The target was a DUF4286 family protein from Shewanella, possibly a single domain of it, and the binder was a nanobody.

Target sequence: MIIYQVDLKIKNEVLVEYLSWLKPHIEKMMTFQGFLNAELCERVDLIDKGFSHFSVIYHLISEVDLQAYFDTYAKAMRDEGSKRFGDACQASRTVYRVNMSIERD

Starting nanobody: QVQLQESGGGLVQAGGSLRLSCAASGSVSGVLAMTWYRQAPGKQREWVATMLSGGTEFYASSVEGRFTLSRDNAKNTVYLQMNSLKPEDTAVYYCNLLTPDGNYWGQGTQVTVSS

Here is the predicted structure of the unmutated complex.
């Protein structure tokens, strides 16, 4: 299990347009091999005047699937956002391997 | 299918106040954001204010401190209280509702601020 986390810093004035665009963009990501689910999250513990902070958390089957995405589709998918929104949205990315999952009894 | 109805526009003197309403009807579920825009003649549409589903509010710098969002959850209605109105606030005000299924727009309400 791999977590691919995309952190988004979005100017408030374009937030609604960005979120409107983001949903079909996430749905397109979910068509790639090994992508299992995605969560769009609003960050609630940060105050950054003029900006909203969201994260898209993708769960993938394996590191091989994520590498295939990076090699094949990632540039095109990243260009879709940067071309439309430019400096109004900044993205950063983090990759995690899930070593253990613990469920409540 | 969501339908939006704006109301509360009109003519007001500079320094006056108006309260705009945006009432949503139809299959209203999963609302992510409710936003006010405005458009003056010959200008591009301008973002005014947004309320997220969690209650967080954002305002354009031109209206911050003068305009206030509020919500009546029972009526699926969002309000824009506009105080200390200026002639440059003259515009058609539009309500937008962002849902998982798409964007919905009202028909707009005219606000005219005379000097």
């Amino acid at each position: 299990m791999i977590i691919y986390q995309v952190d988004l810093k979005i100017k408030n004035e374009v937030l609604v347009e960005y979120l409107s665009w983001l949903k079909p963009h996430i749905e397109k990501m979910m068509t790639f091999q090994g992508f299992l689910n995605a969560e769009l999250c609003e960050r609630v513990d940060l105050i950054d005047k003029g900006f909203s902070h969201f994260s898209v958390i993708y769960h993938l089957i394996s590191e091989v699937d994520l590498q295939a995405y990076f090699d094949t589709y990632a540039k095109a998918m990243r260009d879709e956002g940067s071309k439309r929104f430019g400096d109004a949205c900044q993205a950063s990315r983090t990759v995690y391997r899930v070593n253990m999952s613990i469920e409540r009894d | 299918q969501v339908q939006l109805q704006e109301s509360g526009g009109g003519l007001v003197q500079a320094g006056g106040s108006l309260r705009l309403s945006c009432a949503a009807s139809g299959s209203v579920s999963g609302v992510l954001a409710m936003t006010w825009y405005r458009q003056a003649p010959g200008k591009q549409r301008e973002w005014v204010a947004t309320m997220l589903s969690g209650g967080t509010e954002f305002y354009a710098s031109s209206v911050e401190g003068r305009f206030t969002l509020s919500r009546d959850n029972a009526k699926n209605t969002v309000y824009l209280q506009m105080n200390s109105l200026k002639p440059e606030d003259t515009a058609v005000y539009y309500c937008n509702l962002l849902t998982p299924d798409g964007n919905y727009w009202g028909q707009g309400t005219q606000v005219t601020v005379s000097s």

The site spanned a helical stretch of the target (L15 to K23), strand residues including L40, E42 and F54, and loops around N12 and V44 to G50. Numbering is sequential along each chain, not by an antibody scheme, and every swap was in the nanobody. All structures and binding effects were predicted from modelled complexes, and none was measured. The starting design could not be placed reliably on the target.

## Candidate 1: L52V+L98Y

L52 in CDR2 became a smaller valine and L98 in CDR3 an aromatic tyrosine; neither had known contacts. The pair gave a predicted loss. Placement remained uncertain, leaving no contacts to explain it.

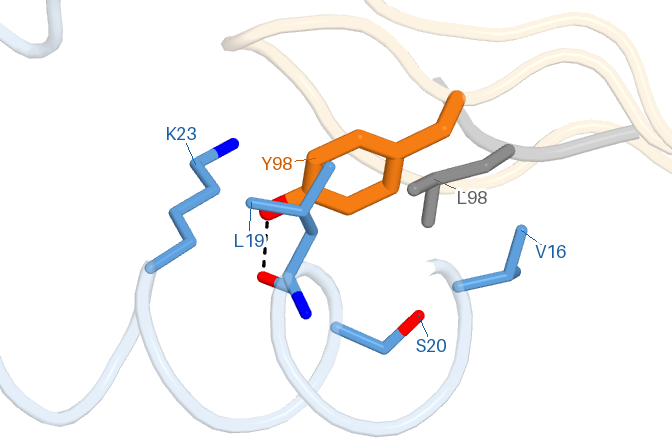
L98Y near target V16, L19, S20 and K23, with the old side chain gray, the new one orange and target residues blue. Throughout, dashed lines are the polar contacts of just the one model drawn; the discussion ignores those that don't recur across predictions.

## Candidate 2: L98T

L98, with no established partner, was swapped alone for a small, polar threonine. A loss was predicted, again without a dependable binding mode. The position may prefer a longer nonpolar side chain.

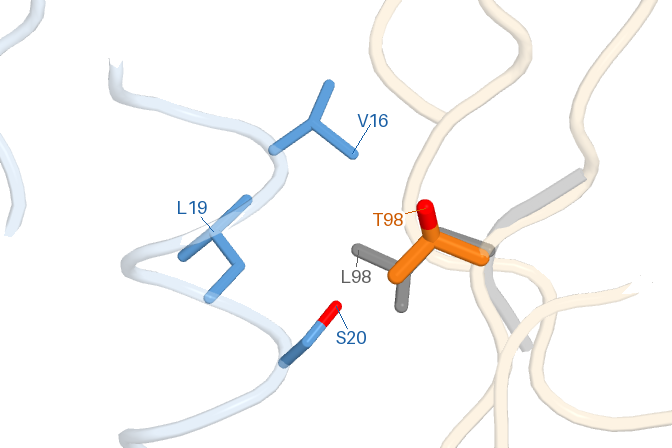
L98T near target V16, L19 and S20.

## Candidate 3: L52F+F58L

Two CDR2 residues without assigned contacts traded side chains, moving the aromatic ring from 58 to 52. This was a predicted loss. The complex stayed unresolved, and neither swap could be singled out.

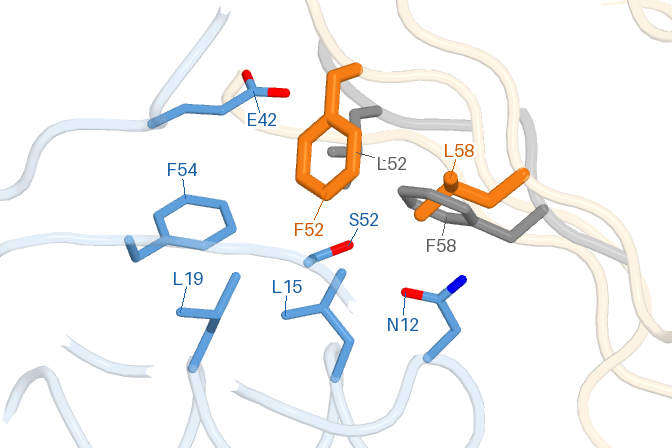
L52F+F58L near target N12, L15, L19, E42, S52 and F54.

## Candidate 4: T35I

T35 in CDR1, whose contacts were also unknown, exchanged its hydroxyl for extra hydrocarbon. The result was a predicted loss, with no reliable interface to suggest why.

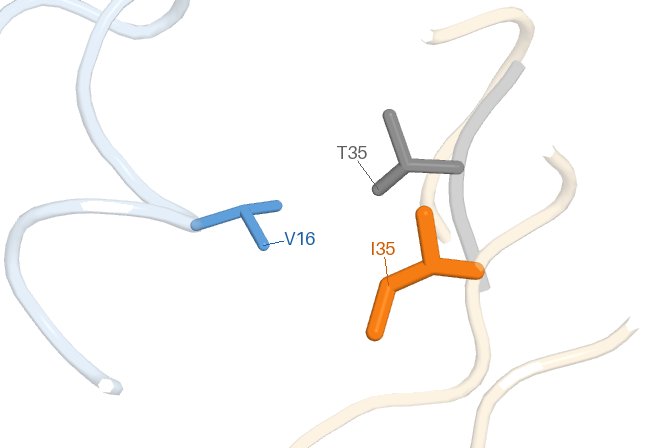
T35I beside target V16.

## Candidate 5: S53G+T56L

Two small polar CDR2 residues, neither with a defined partner, became glycine and leucine. A large predicted gain made this the best design so far. The nanobody now had a credible placement, with L56 against target I47 and G53 grazing target E42. Glycine may have let the loop settle while leucine added nonpolar contact, but their contributions were not separated.

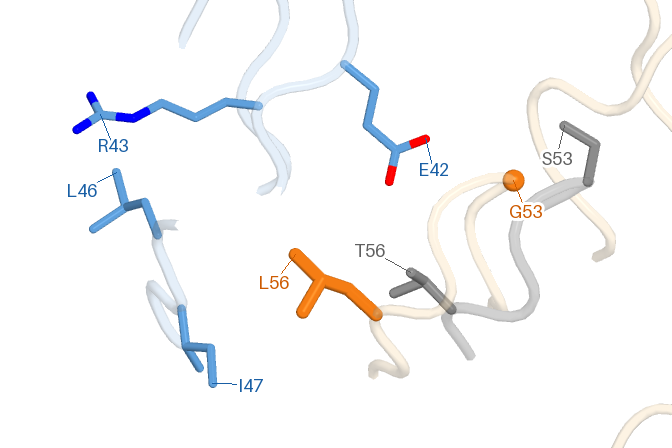
S53G+T56L near target E42, R43, L46 and I47.

## Candidate 6: G54L

G54 in CDR2, which hydrogen-bonded through its backbone to target E42, was given a leucine side chain. The predicted loss was large, and the nanobody no longer docked reliably. A bulky nonpolar group probably fitted poorly beside the carboxylate.

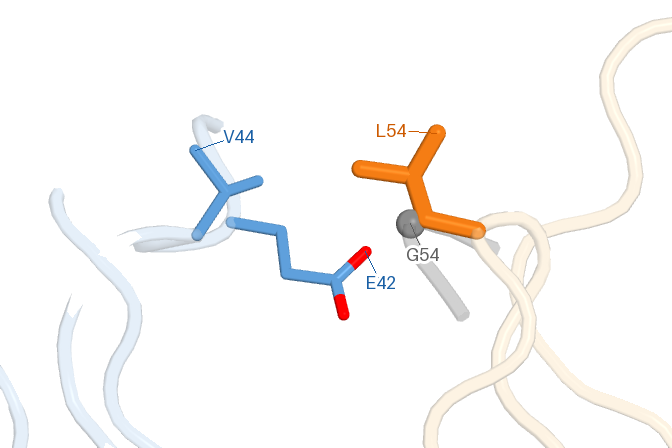
G54L near target E42 and V44.

## Candidate 7: L98G

L98 now rested against target L19, and glycine removed its side chain. A large predicted loss followed, and the placement became uncertain. The contact between the leucines probably helped anchor CDR3 to the helix.

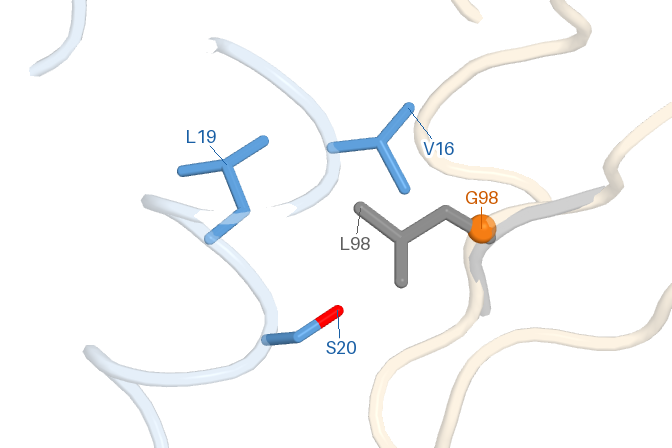
L98G, laid onto the earlier design's pose, near target V16, L19 and S20.

## Candidate 8: G54S

G54, bonded through its backbone to target E42, became serine. This brought a predicted gain and was carried forward. S54 kept the backbone bond, added a side-chain hydrogen bond to E42 and touched target V44. Unlike leucine, a small hydroxyl donor appeared to suit the space beside the carboxylate.

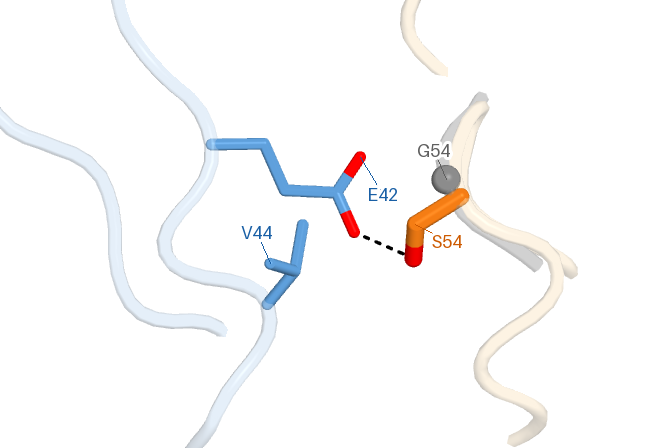
G54S near target E42 and V44.

## Candidate 9: N103K

N103 in CDR3, hydrogen-bonded to target S20, was replaced by lysine. The candidate showed a large predicted loss and had no trustworthy placement. A long, charged side chain may have been unable to reproduce the neutral amide's bond.

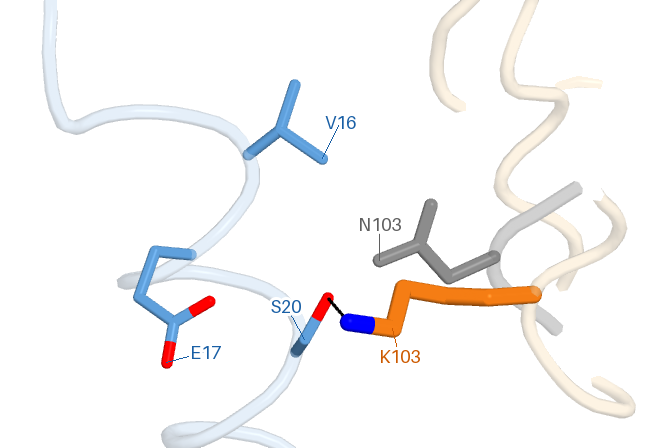
N103K near target V16, E17 and S20.

## Candidate 10: F58H

F58 lay against target N12 and F51 and was swapped for histidine. The predicted gain was large, and this became the best design so far. H58 gave up the F51 contact but both touched and hydrogen-bonded to N12. A ring with polar nitrogens probably matched that amide better than a purely nonpolar one.

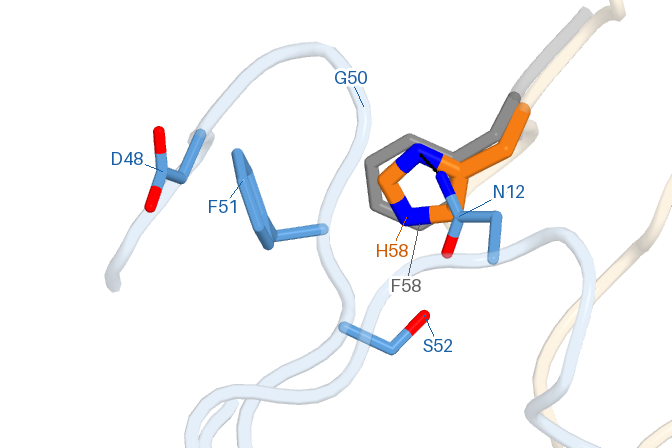
F58H near target N12, D48, G50, F51 and S52.

## Candidate 11: L98P

Proline replaced L98, the partner of target L19. It produced a large predicted loss and left the binding mode undefined. Proline probably could not reach L19 as leucine did, and may also have distorted the CDR3 backbone.

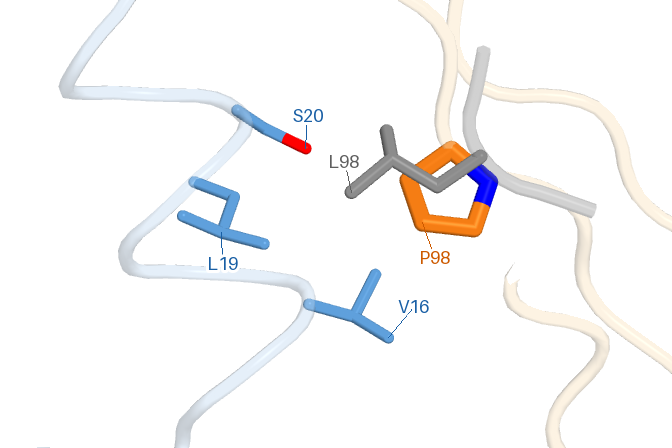
L98P, laid onto the earlier design's pose, near target V16, L19 and S20.

## Candidate 12: L52S+L98K

L52, against target E42 and F54, became serine, while L98, against target L19, became lysine. Together they caused a large predicted loss, with no dependable placement. Both put polar groups at nonpolar contacts, so either could have been responsible.

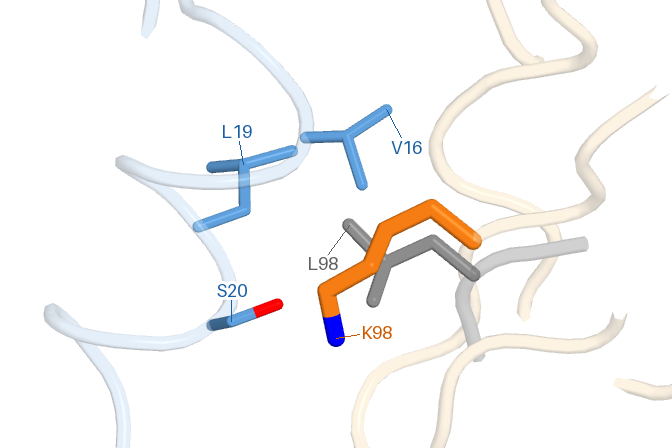
L98K near target V16, L19 and S20.

## Candidate 13: L56H

L56, by now only brushing target E42, L46 and I47, became histidine. Predicted binding was essentially unchanged, and leucine was retained. H56 leaned on target V44 instead, apparently trading one minor contact for another.

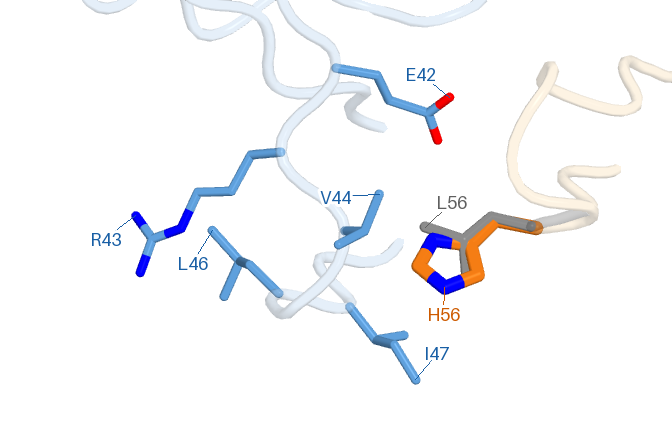
L56H near target E42, R43, V44, L46 and I47.

## Candidate 14: L56N

The same lightly engaged leucine was swapped for asparagine. Again there was no clear predicted change, so L56 stayed. N56 skimmed target E42, R43 and V44. Tolerance of such different side chains suggested that position 56 contributed little at this stage.

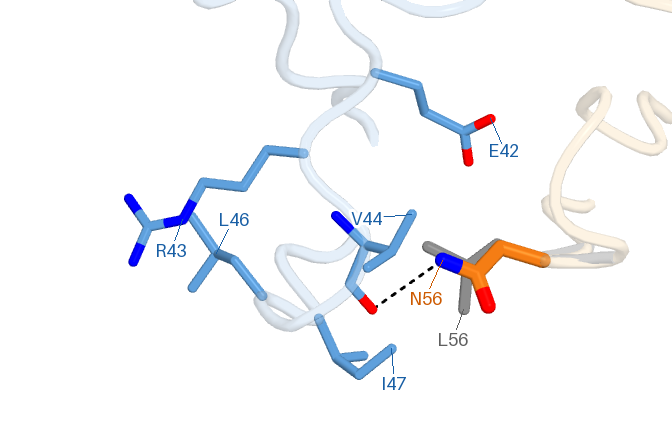
L56N near target E42, R43, V44, L46 and I47.

## Candidate 15: L32F+N96L

L32 in CDR1, in faint contact with target L40, became phenylalanine, and N96 in CDR3, against target V16, became leucine. A large loss was predicted. Yet F32 pressed on target L19 and L40, and L96 still met V16, so the contacts did not explain the result.

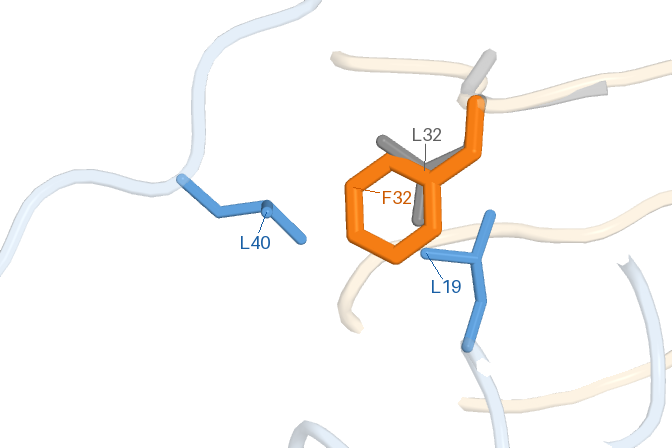
L32F near target L19 and L40.

## Candidate 16: N103Q

N103, the hydrogen-bond partner of target S20, was lengthened to glutamine. The swap was neutral in the prediction and was not kept. Q103 preserved the bond and also reached target V16. Set against lysine, this suggested that the amide mattered more than its exact reach.

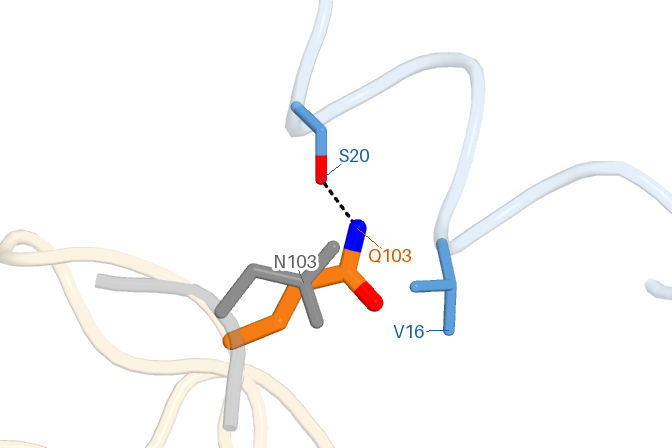
N103Q near target V16 and S20.

## Candidate 17: T35I+N96L

T35 and N96, both against target V16, became larger hydrophobic residues. The outcome was a large predicted loss. Both still contacted V16, and nanobody L32 gained contact with target L19, so no lost contact accounted for it. Crowding around V16 was a possibility. N96L was shared with candidate 15 but never tested alone, and T35I had already given a predicted loss on the starting design.

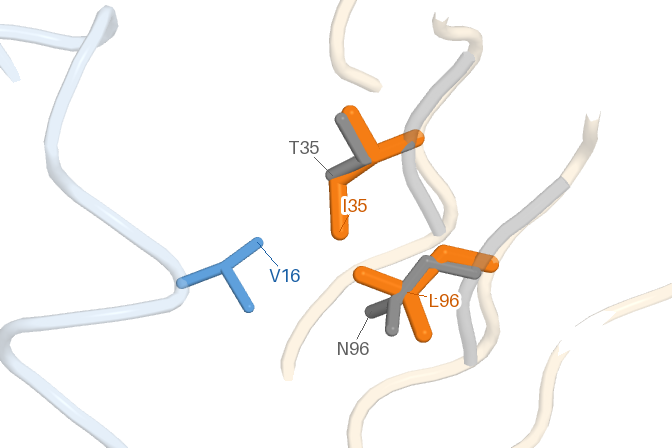
T35I+N96L around target V16.

## Candidate 18: P100G

P100 in CDR3, hydrogen-bonded through its backbone to target K23, became glycine. Predicted binding stayed about level, and proline remained. G100 kept the bond, while nanobody L32 settled against target L40. A backbone interaction evidently did not need the proline ring.

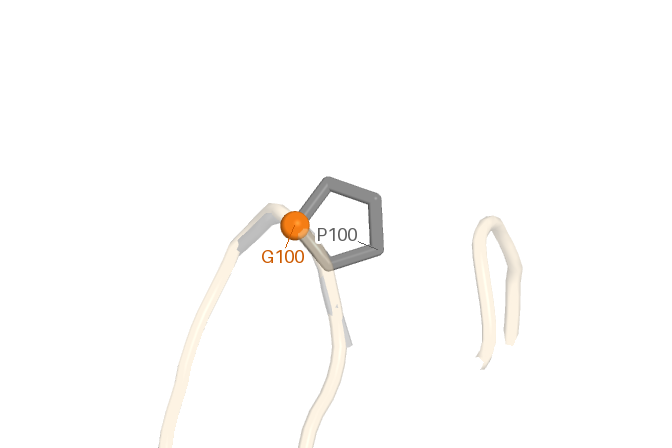
P100G, with no target residue close enough to be drawn.

## Candidate 19: L52Y

L52, lying against target E42 and F54, was swapped alone for tyrosine. This led to a large predicted loss, and the complex could no longer be modelled reliably. The ring was probably too large for a space that leucine fitted.

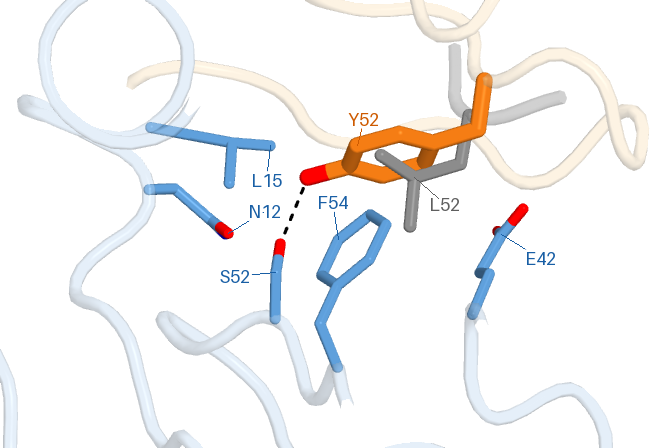
L52Y near target N12, L15, E42, S52 and F54.

## The final design

Candidate 10 was the best overall. It carried S53G+G54S+T56L+F58H, all in CDR2, and showed a large predicted gain over the start, with a confidently modelled interface.

Final nanobody: QVQLQESGGGLVQAGGSLRLSCAASGSVSGVLAMTWYRQAPGKQREWVATMLGSGLEHYASSVEGRFTLSRDNAKNTVYLQMNSLKPEDTAVYYCNLLTPDGNYWGQGTQVTVSS

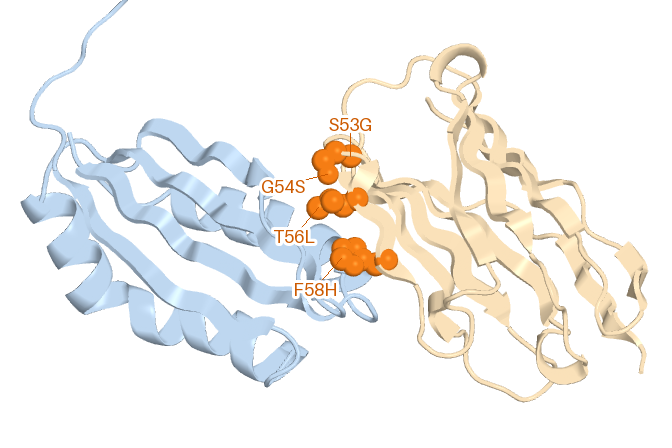
The whole final complex, with the target pale blue, the nanobody pale orange and side chains that differ from the start as orange spheres.

## What the predictions favored

In CDR2, the predictions favored precisely placed polar groups: a small hydroxyl at 54 for target E42, and histidine at 58 for target N12. G53 and L56 arrived together with the first credible placement, although 56 later accepted polar residues.

Leucine was favored at 52, against target E42 and F54, and at 98, against target L19. Every candidate altering either was a predicted loss, though several carried a second swap. Position 103 favored a neutral amide for target S20, while 100 reached target K23 through its backbone and tolerated glycine.

Target V16 was met by nanobody T35, N96 and framework Y37. Elsewhere in the framework, W47 lay against target N12 and E13, and E64 formed a salt bridge with target K49; these framework residues were never varied.

The predictions argued against bulk at 52 and 54, glycine or proline at 98, lysine at 103, and the tested combinations of larger hydrophobic residues at 32, 35 and 96, even where those added contacts.